# Designing a minibinder for a DUF4157 domain

A tryptophan, with the largest ring system of any standard side chain, sits on a helix at the site considered here. It belongs to the target, a DUF4157 domain-containing protein from Gemmatimonadota.

Target sequence: MERSTTQHDAGFVARLVGSLIGRPVALPVDLVRRYPELGEARWRVGGLPPRVGGWCLGQRTVAGITLGRCIWLAPGARVAPELLLHELCHVRQFGRGRAFPFLYVWESLRRGYHQNRFEAEADAFARGVLAERPPA

Starting binder, 69 residues: QKLSKKEQKKFLRYIAFLEMTFTQVEIEELLDKIEDEEGDEEEKEIAKERLEELLEIWMRILEIVEENQ

Every structure and outcome here is computed, and none is measured at the bench.

The binder's first helix runs from the target's Trp55, past the nonpolar patch around Val105, to the strands bearing Arg42 and Arg44. Its second helix lies against the target's Leu20, Leu48 and Arg51 and returns to Trp55. Each step makes substitutions in the binder and is compared with the reference, the best design so far.

## Step 1: Phe11 to Tyr, Leu12 to Phe, Gln69 to Leu

What follows from altering two neighbors in the first helix and making the binder's tip nonpolar?

Result: A predicted loss. Tyr11 gains a contact with the target's Leu109, but Phe12 gives up leucine's packing on target Trp55. Position 69 is marginal with either side chain, so no single cause stands out.

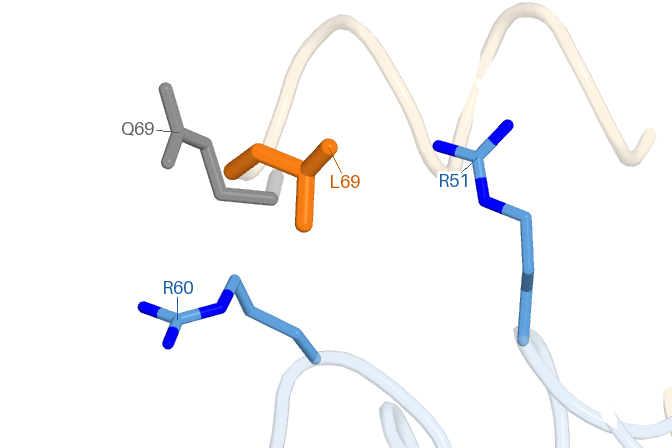
Gln69 to Leu near target Arg51 and Arg60, with the old side chain gray, the new one orange and target residues blue. These views use one predicted model apiece and draw its polar contacts as dashes; the description keeps to bonds found in a majority of the models.

## Step 2: Tyr14 to Phe, Gln24 to Asp, Glu28 to Tyr

How does the first helix fare with a hydroxyl removed, an acid added and another acid made aromatic?

Result: It comes out far behind in the prediction. Phe14 keeps the old contacts with target Val105, Ser108 and Leu109. Asp24 puts a charge against the target's nonpolar Leu67 and Trp72, while Tyr28 trades salt bridges to target Arg42 and Arg44 for packing and a hydrogen bond. Either could be costly.

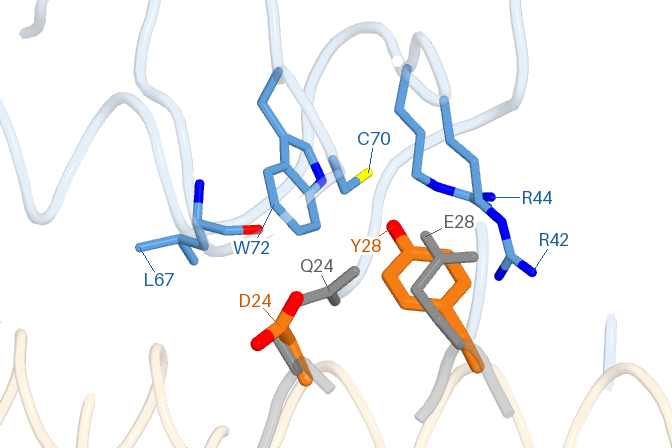
Glu28 to Tyr and Gln24 to Asp, with target Arg42, Arg44, Leu67, Cys70 and Trp72.

## Step 3: Gln24 to Leu, Glu66 to Leu, Gln69 to His

Does the calculation prefer two polar side chains as leucines, with histidine at the tip?

Result: The combination is strongly disfavored. Leu24 adds target Cys70 to its contacts and His69 settles on target Arg60. Leu66, however, cannot keep glutamate's salt bridge with target Arg51, which may outweigh the new packing.

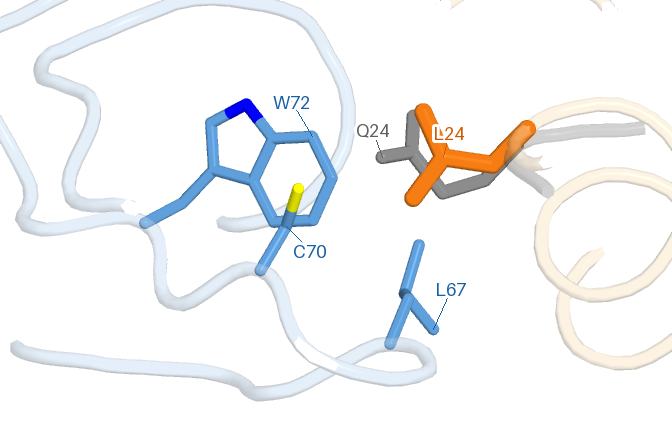
Gln24 to Leu, with target Leu67, Cys70 and Trp72.

## Step 4: Met59 to Ile, Leu62 to Phe, Ile64 to Val

What happens when three nonpolar side chains on the second helix change shape?

Result: The predicted loss is large. Ile59 lets go of target Leu16, Phe62 shifts from target Leu20 toward Arg51 and Trp55, and the shorter Val64 loses its hold on that tryptophan. Shape seems to matter here as well as hydrophobicity.

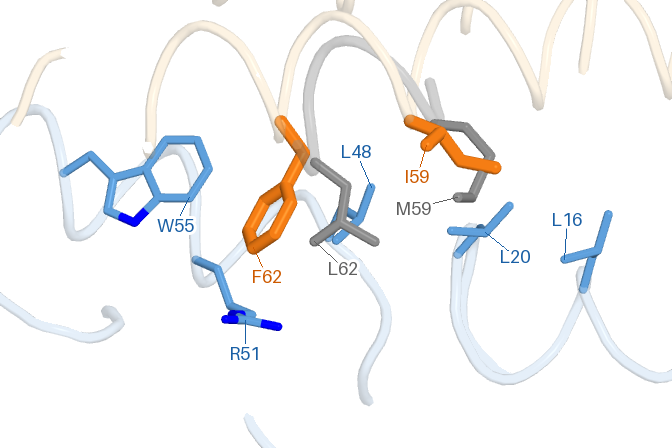
Leu62 to Phe and Met59 to Ile, with target Leu16, Leu20, Leu48, Arg51 and Trp55.

## Step 5: Glu28 to Tyr, Leu51 to Ile, Leu62 to Phe

How does a new aromatic ring on each helix do alongside a leucine isomer?

Result: The variant falls far behind in the prediction and cannot be placed reliably on the target. It removes the acid that pairs with target Arg42 and Arg44 and enlarges a side chain fitted against target Leu20 and Leu48. Binder Leu51 only grazes target Val17 in the reference. There are no trustworthy new contacts to read.

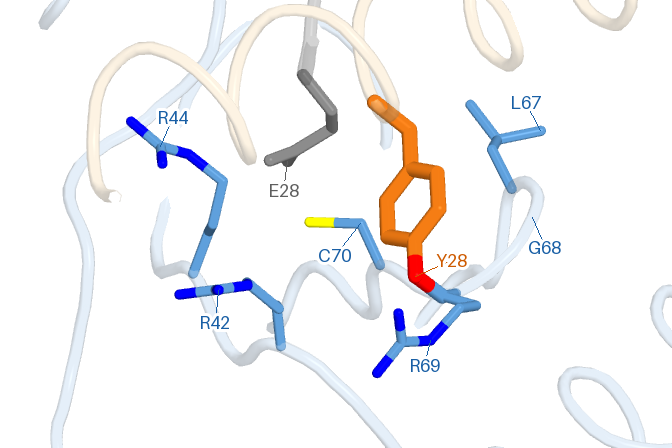
Glu28 to Tyr, with target Arg42, Arg44, Leu67 and Cys70.

## Step 6: Arg13 to Met, Tyr14 to Leu, Leu51 to Glu

What if the first helix gives up two polar groups and the second gains an acid?

Result: A large predicted loss, with the binding position left uncertain. Methionine's side chain cannot donate the hydrogen bond that binder Arg13 makes to the backbone of target Trp55. Leucine also offers less surface than tyrosine to the target's Val105 patch. Both are possible causes.

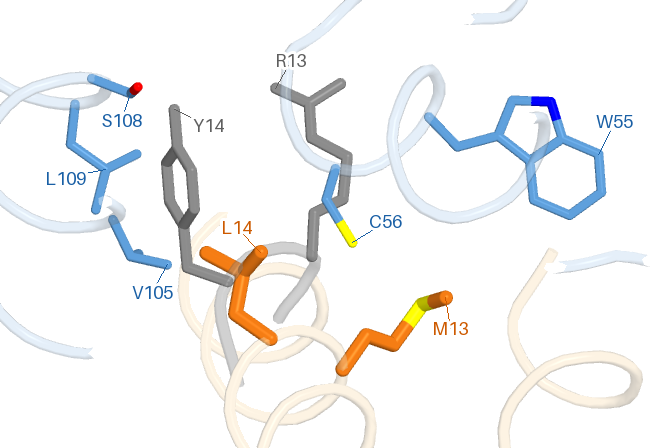
Tyr14 to Leu and Arg13 to Met, with target Trp55, Cys56, Val105, Ser108 and Leu109.

## Step 7: Glu28 to Arg, Glu45 to Lys, Met59 to Phe

Where do two charge reversals and a ring on the second helix leave the design?

Result: Far behind in the prediction. Arg28 brings a positive charge close to target Arg42, so attraction probably becomes repulsion. Phe59 keeps target Leu16 but loses Leu20, and binder position 45 stays clear of the interface.

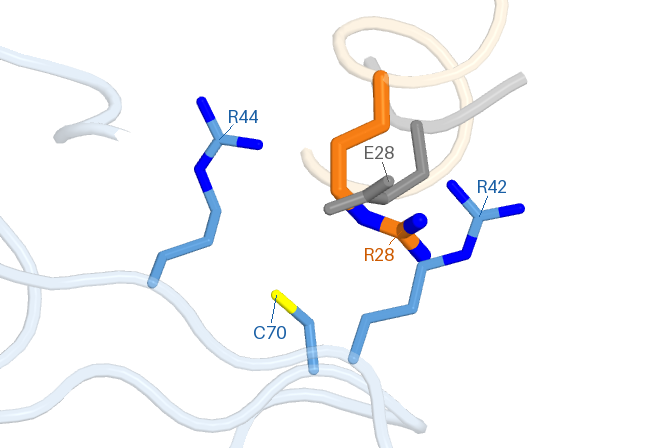
Glu28 to Arg, with target Arg42, Arg44 and Cys70.

## Step 8: Leu12 to Phe, Arg13 to Lys, Glu45 to Asp

What comes of three substitutions that each preserve charge?

Result: The prediction is about level, and the reference stays. Lys13, a donor like arginine, keeps the hydrogen bond to the backbone of target Trp55 and the packing on Trp55 and Cys56. Phe12 only brushes the tryptophan, and Asp45 remains away from the target.

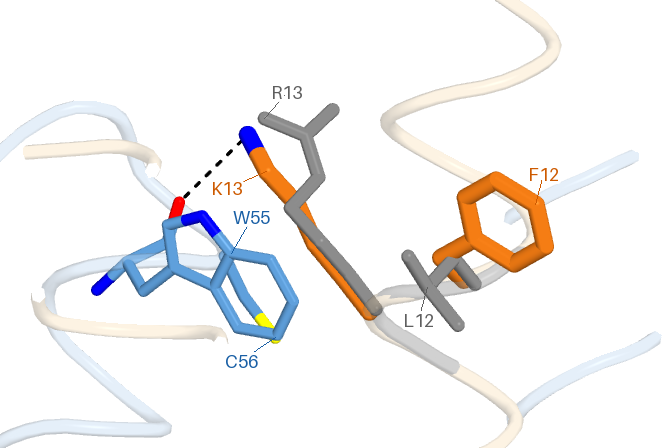
Arg13 to Lys and Leu12 to Phe, with target Trp55 and Cys56.

## Step 9: Leu18 to Thr, Ile27 to Leu, Leu55 to Tyr

How do three aliphatic positions respond when one shrinks, one is reshaped and one grows?

Result: The calculation strongly disfavors the variant and finds no dependable placement for it. In the reference, binder Leu18 covers target Pro101, Phe102 and Val105, binder Ile27 meets target Ile21, and binder Leu55 rests on target Leu16, Leu20 and Ile21. Threonine may underfill its patch, and tyrosine may crowd the other.

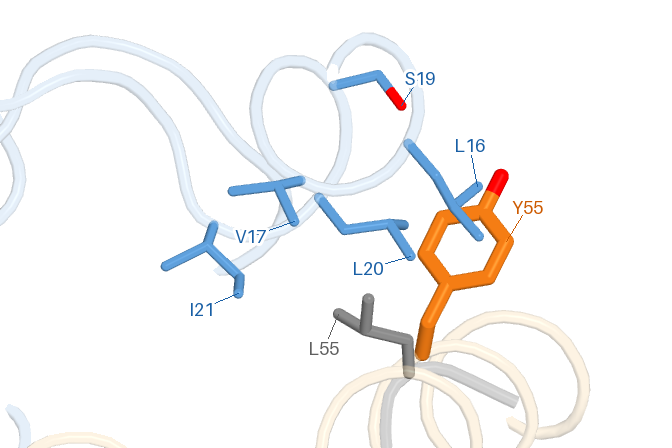
Leu55 to Tyr, laid onto the earlier design's pose, with target Leu16, Val17, Leu20 and Ile21.

## Step 10: Leu31 to Phe, Glu52 to Asp, Ile61 to Gln

What is the effect of a ring on the first helix, with a shorter acid and an amide on the second?

Result: The predicted loss is large, and the modelled complex is unreliable. Binder positions 31 and 52 hardly reach the target in the reference, whereas Ile61 packs against target Leu48. Polar glutamine may suit that surface poorly, though the contacts cannot settle it.

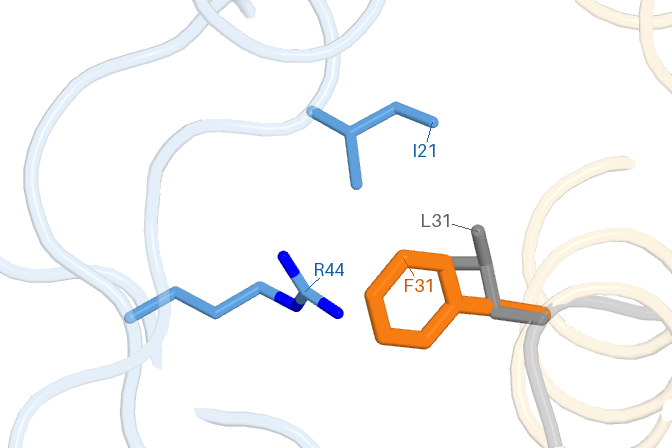
Leu31 to Phe, laid onto the earlier design's pose, with target Ile21 and Arg44.

## Step 11: Val25 to Asp, Ile64 to Leu, Asn68 to Phe

What does an acid on the first helix bring, together with two changes late in the second?

Result: A predicted gain, and this design becomes the reference. Leu64 and Phe68 both pack on target Trp55, as their predecessors do, but a phenyl ring plausibly covers the indole better than an amide. Asp25 lies just within reach of target Arg69. Elsewhere, binder Tyr14 gains target Cys56, and binder Gln69 hydrogen-bonds to the backbone of target Gln59. The credit belongs to the set.

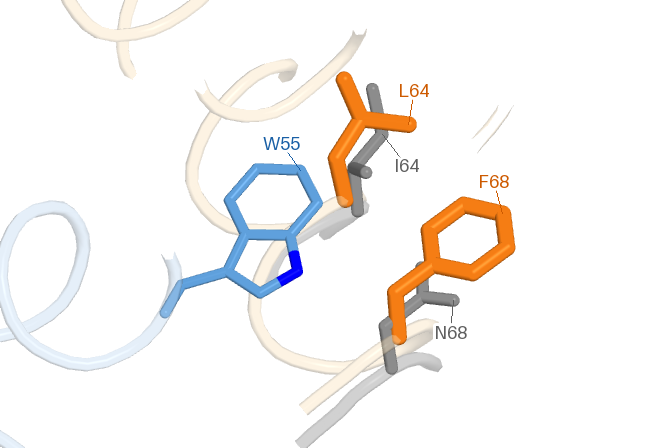
Ile64 to Leu and Asn68 to Phe, with target Trp55.

## Step 12: Tyr14 to Ala, Leu18 to Phe, Glu28 to Asp

Can the first helix move a ring along by one turn and shorten an acid?

Result: The variant comes out behind in the prediction. Phe18 keeps leucine's partners, and Asp28 keeps the salt bridges to target Arg42 and Arg44. Ala14 abandons target Cys56, Ser108 and Leu109 and scarcely reaches Val105, which is the likeliest cost.

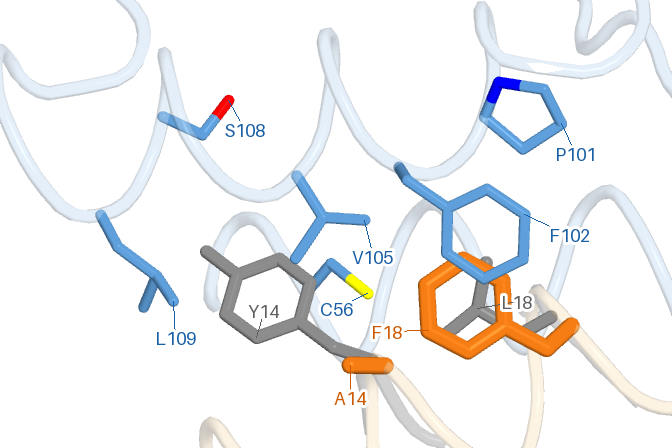
Leu18 to Phe and Tyr14 to Ala, with target Cys56, Pro101, Phe102, Val105, Ser108 and Leu109.

## Step 13: Met59 to Lys, Leu64 to Phe, Gln69 to Glu

How does the second helix take a base and a ring, with an acid at the tip?

Result: The calculation disfavors them. Glu69 exchanges hydrogen bonds to the backbone of target Gln59 and Arg60 for a salt bridge with target Arg51. Lys59 largely withdraws from target Leu20, and Phe64 from target Trp55, so weaker nonpolar packing may explain the result.

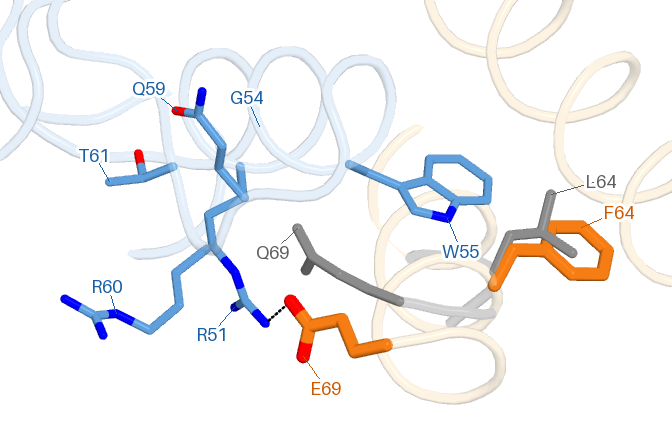
Gln69 to Glu and Leu64 to Phe, with target Arg51, Trp55, Gln59 and Arg60.

## Step 14: Asp32 to Glu, Val65 to Ala, Glu66 to Ile

What if one acid lengthens, another turns nonpolar and a valine is trimmed?

Result: A large predicted loss follows. Glu32 preserves the salt bridge to target Arg42. Ala65 keeps target Trp55 but loses Arg51 and Val52, and Ile66 forfeits the salt bridge to Arg51. The damage probably lies at this end of the second helix.

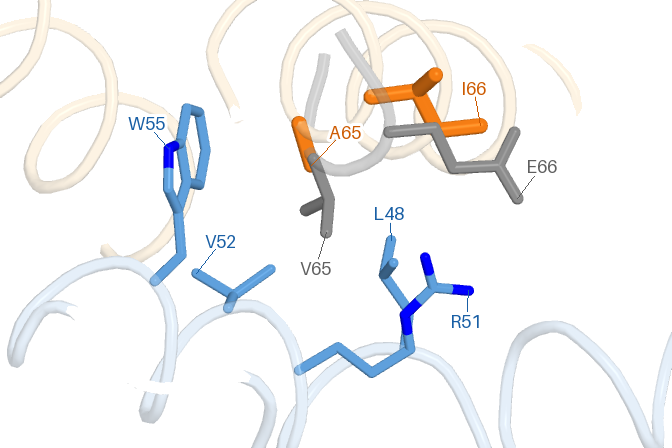
Val65 to Ala and Glu66 to Ile, with target Leu48, Arg51, Val52 and Trp55.

## Step 15: Glu28 to Tyr, Leu62 to Met, Glu66 to Leu

How does the binder do with two acids neutralized and a more flexible position 62?

Result: It lands far behind in the prediction. Met62 keeps target Leu20 and Leu48 and adds Arg51, but Tyr28 and Leu66 give up their salt bridges to target Arg42, Arg44 and Arg51. Packing appears not to compensate.

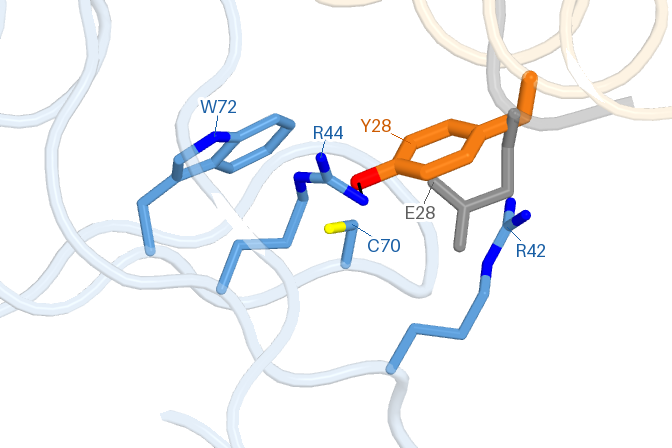
Glu28 to Tyr, with target Arg42, Arg44, Cys70 and Trp72.

## Step 16: Arg13 to Gln, Gln24 to Ile, Leu62 to Glu

What happens when the first helix loses a charge and gains a branched side chain, while the second gains an acid?

Result: The variant comes out ahead in the prediction and becomes the reference. Glu62 retains packing on target Leu20 and Leu48, presumably through its methylene groups, and adds a salt bridge to target Arg51. Ile24 offers target Leu67 and Trp72 a nonpolar partner. Gln13 hydrogen-bonds to the backbone of target Trp55, where arginine in the previous reference uses Cys56. None of the three is tested alone.

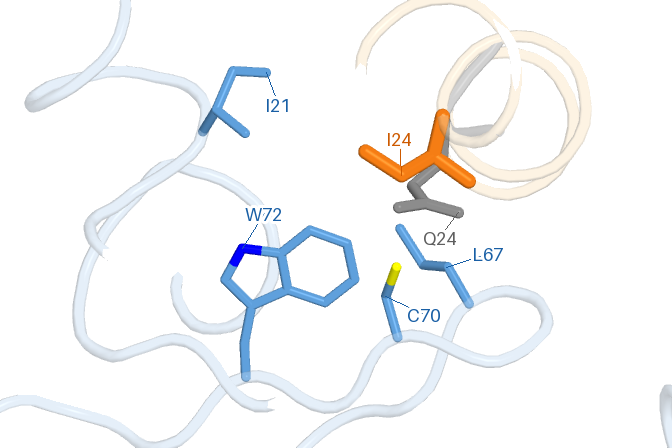
Gln24 to Ile, with target Ile21, Leu67, Cys70 and Trp72.

## Step 17: Glu28 to Met, Lys48 to Phe, Glu52 to Lys

What comes of a methionine on the first helix, with a ring and a charge reversal on the second?

Result: No clear predicted change, so the reference stands. Met28 packs on target Arg42, Arg44 and Cys70 without the salt bridges. Phe48 newly reaches target Asp9, Ala10 and Val13, and Lys52 pairs with that aspartate. These additions may offset a cost at position 28, or methionine may simply be tolerated.

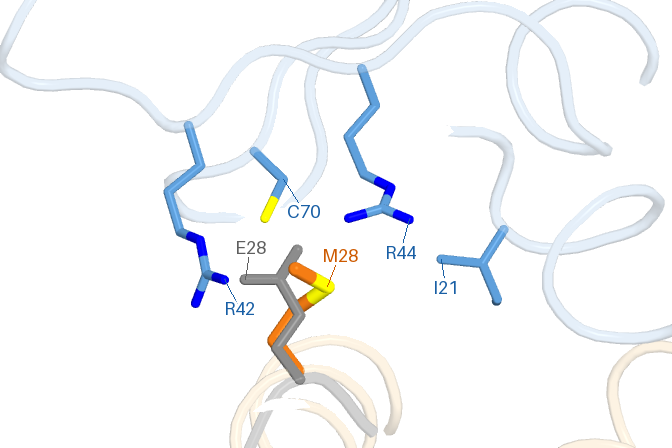
Glu28 to Met, with target Ile21, Arg42, Arg44 and Cys70.

## Step 18: Trp58 to Phe, Met59 to Leu, Val65 to Pro

How does the second helix respond to a smaller ring, a leucine and a proline?

Result: The set is heavily disfavored by the calculation, which leaves the binder's placement in doubt. Binder Trp58 spans target Leu20, Ile21, Leu48, Pro49 and Trp72 in the reference, probably more than phenylalanine can cover. Binder Met59 rests on target Leu16. Proline, lacking a backbone NH, may distort the helix where Val65 meets target Val52 and Trp55.

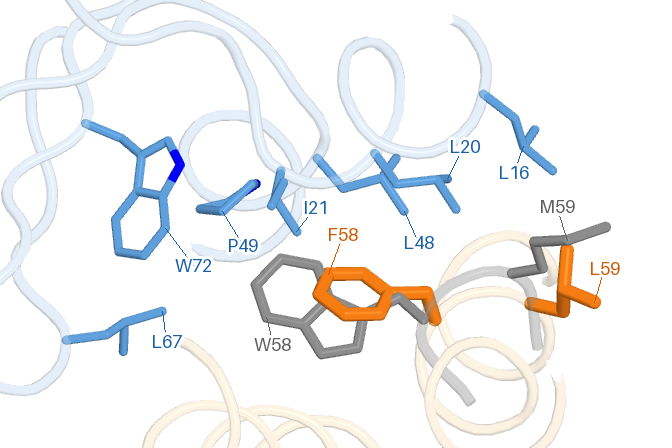
Trp58 to Phe and Met59 to Leu, with target Leu16, Leu20, Ile21, Leu48, Pro49 and Trp72.

## Step 19: Leu12 to Ile, Phe68 to Thr, Gln69 to Glu

Where does a more polar tail, paired with isoleucine in the first helix, leave the binder?

Result: Roughly even in the prediction, and the reference is kept. Thr68 replaces ring packing on target Trp55 with a hydrogen bond, and Ile12 packs where leucine only skims that tryptophan. Glu69 loses the hydrogen bond to target Gln59. A ring at binder position 68 therefore appears optional in this setting.

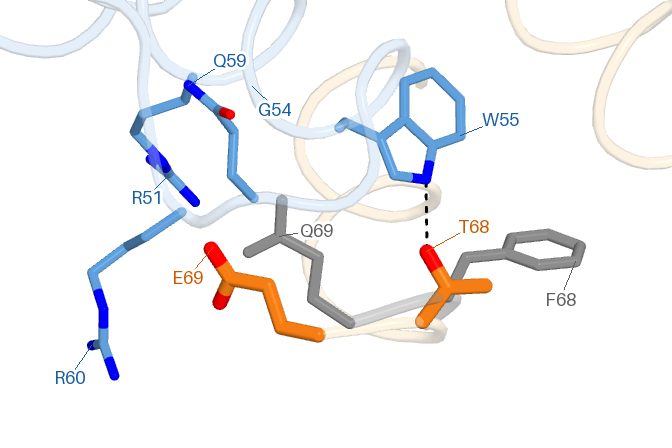
Gln69 to Glu and Phe68 to Thr, with target Arg51, Trp55, Gln59 and Arg60.

## The final design

The best design is the one from step 16, carrying Arg13 to Gln, Gln24 to Ile, Val25 to Asp, Leu62 to Glu, Ile64 to Leu and Asn68 to Phe. It comes out far ahead of the start in the prediction, and its interface is modelled with confidence.

Final sequence: QKLSKKEQKKFLQYIAFLEMTFTIDEIEELLDKIEDEEGDEEEKEIAKERLEELLEIWMRIEELVEEFQ

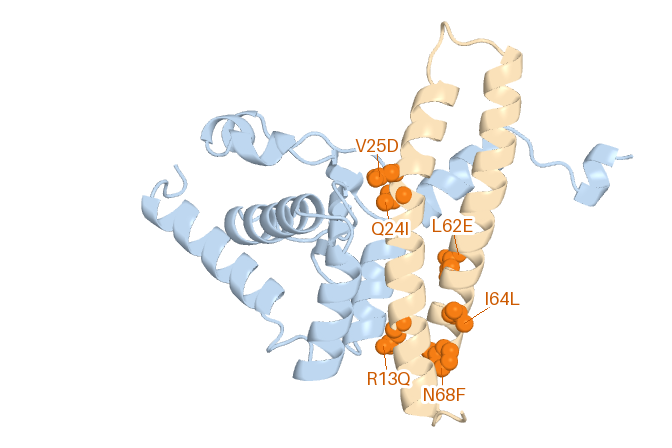
The whole final complex, with the target pale blue, the binder pale orange and side chains that differ from the start as orange spheres.

## What this target wants from a binder

Because substitutions come in groups, these preferences are inferences. The predictions favor a broad nonpolar face. On the binder's first helix, Tyr14, Phe17, Leu18, Thr21 and Phe22 cover the target's surface around Pro101 and Val105, while Met20 and Ile24 meet target Leu67. On the second, binder Leu55, Trp58, Met59 and Ile61 cover the target's Leu16, Leu20, Ile21 and Leu48.

Around target Trp55, the predictions favor a hydrogen-bond donor at binder position 13 and aliphatic packing from 64 and 65, with phenylalanine or threonine at 68. They also favor acids facing the target's arginines: binder 62 and 66 for Arg51, and 28 and 32 for Arg42, with 28 also reaching Arg44. Methionine at 28 holds level in a variant that adds contacts elsewhere.

The predictions disfavor variants with arginine or tyrosine at binder position 28, a nonpolar residue at 66, a smaller side chain at 14 or 58, a replacement for Met59, or proline at 65.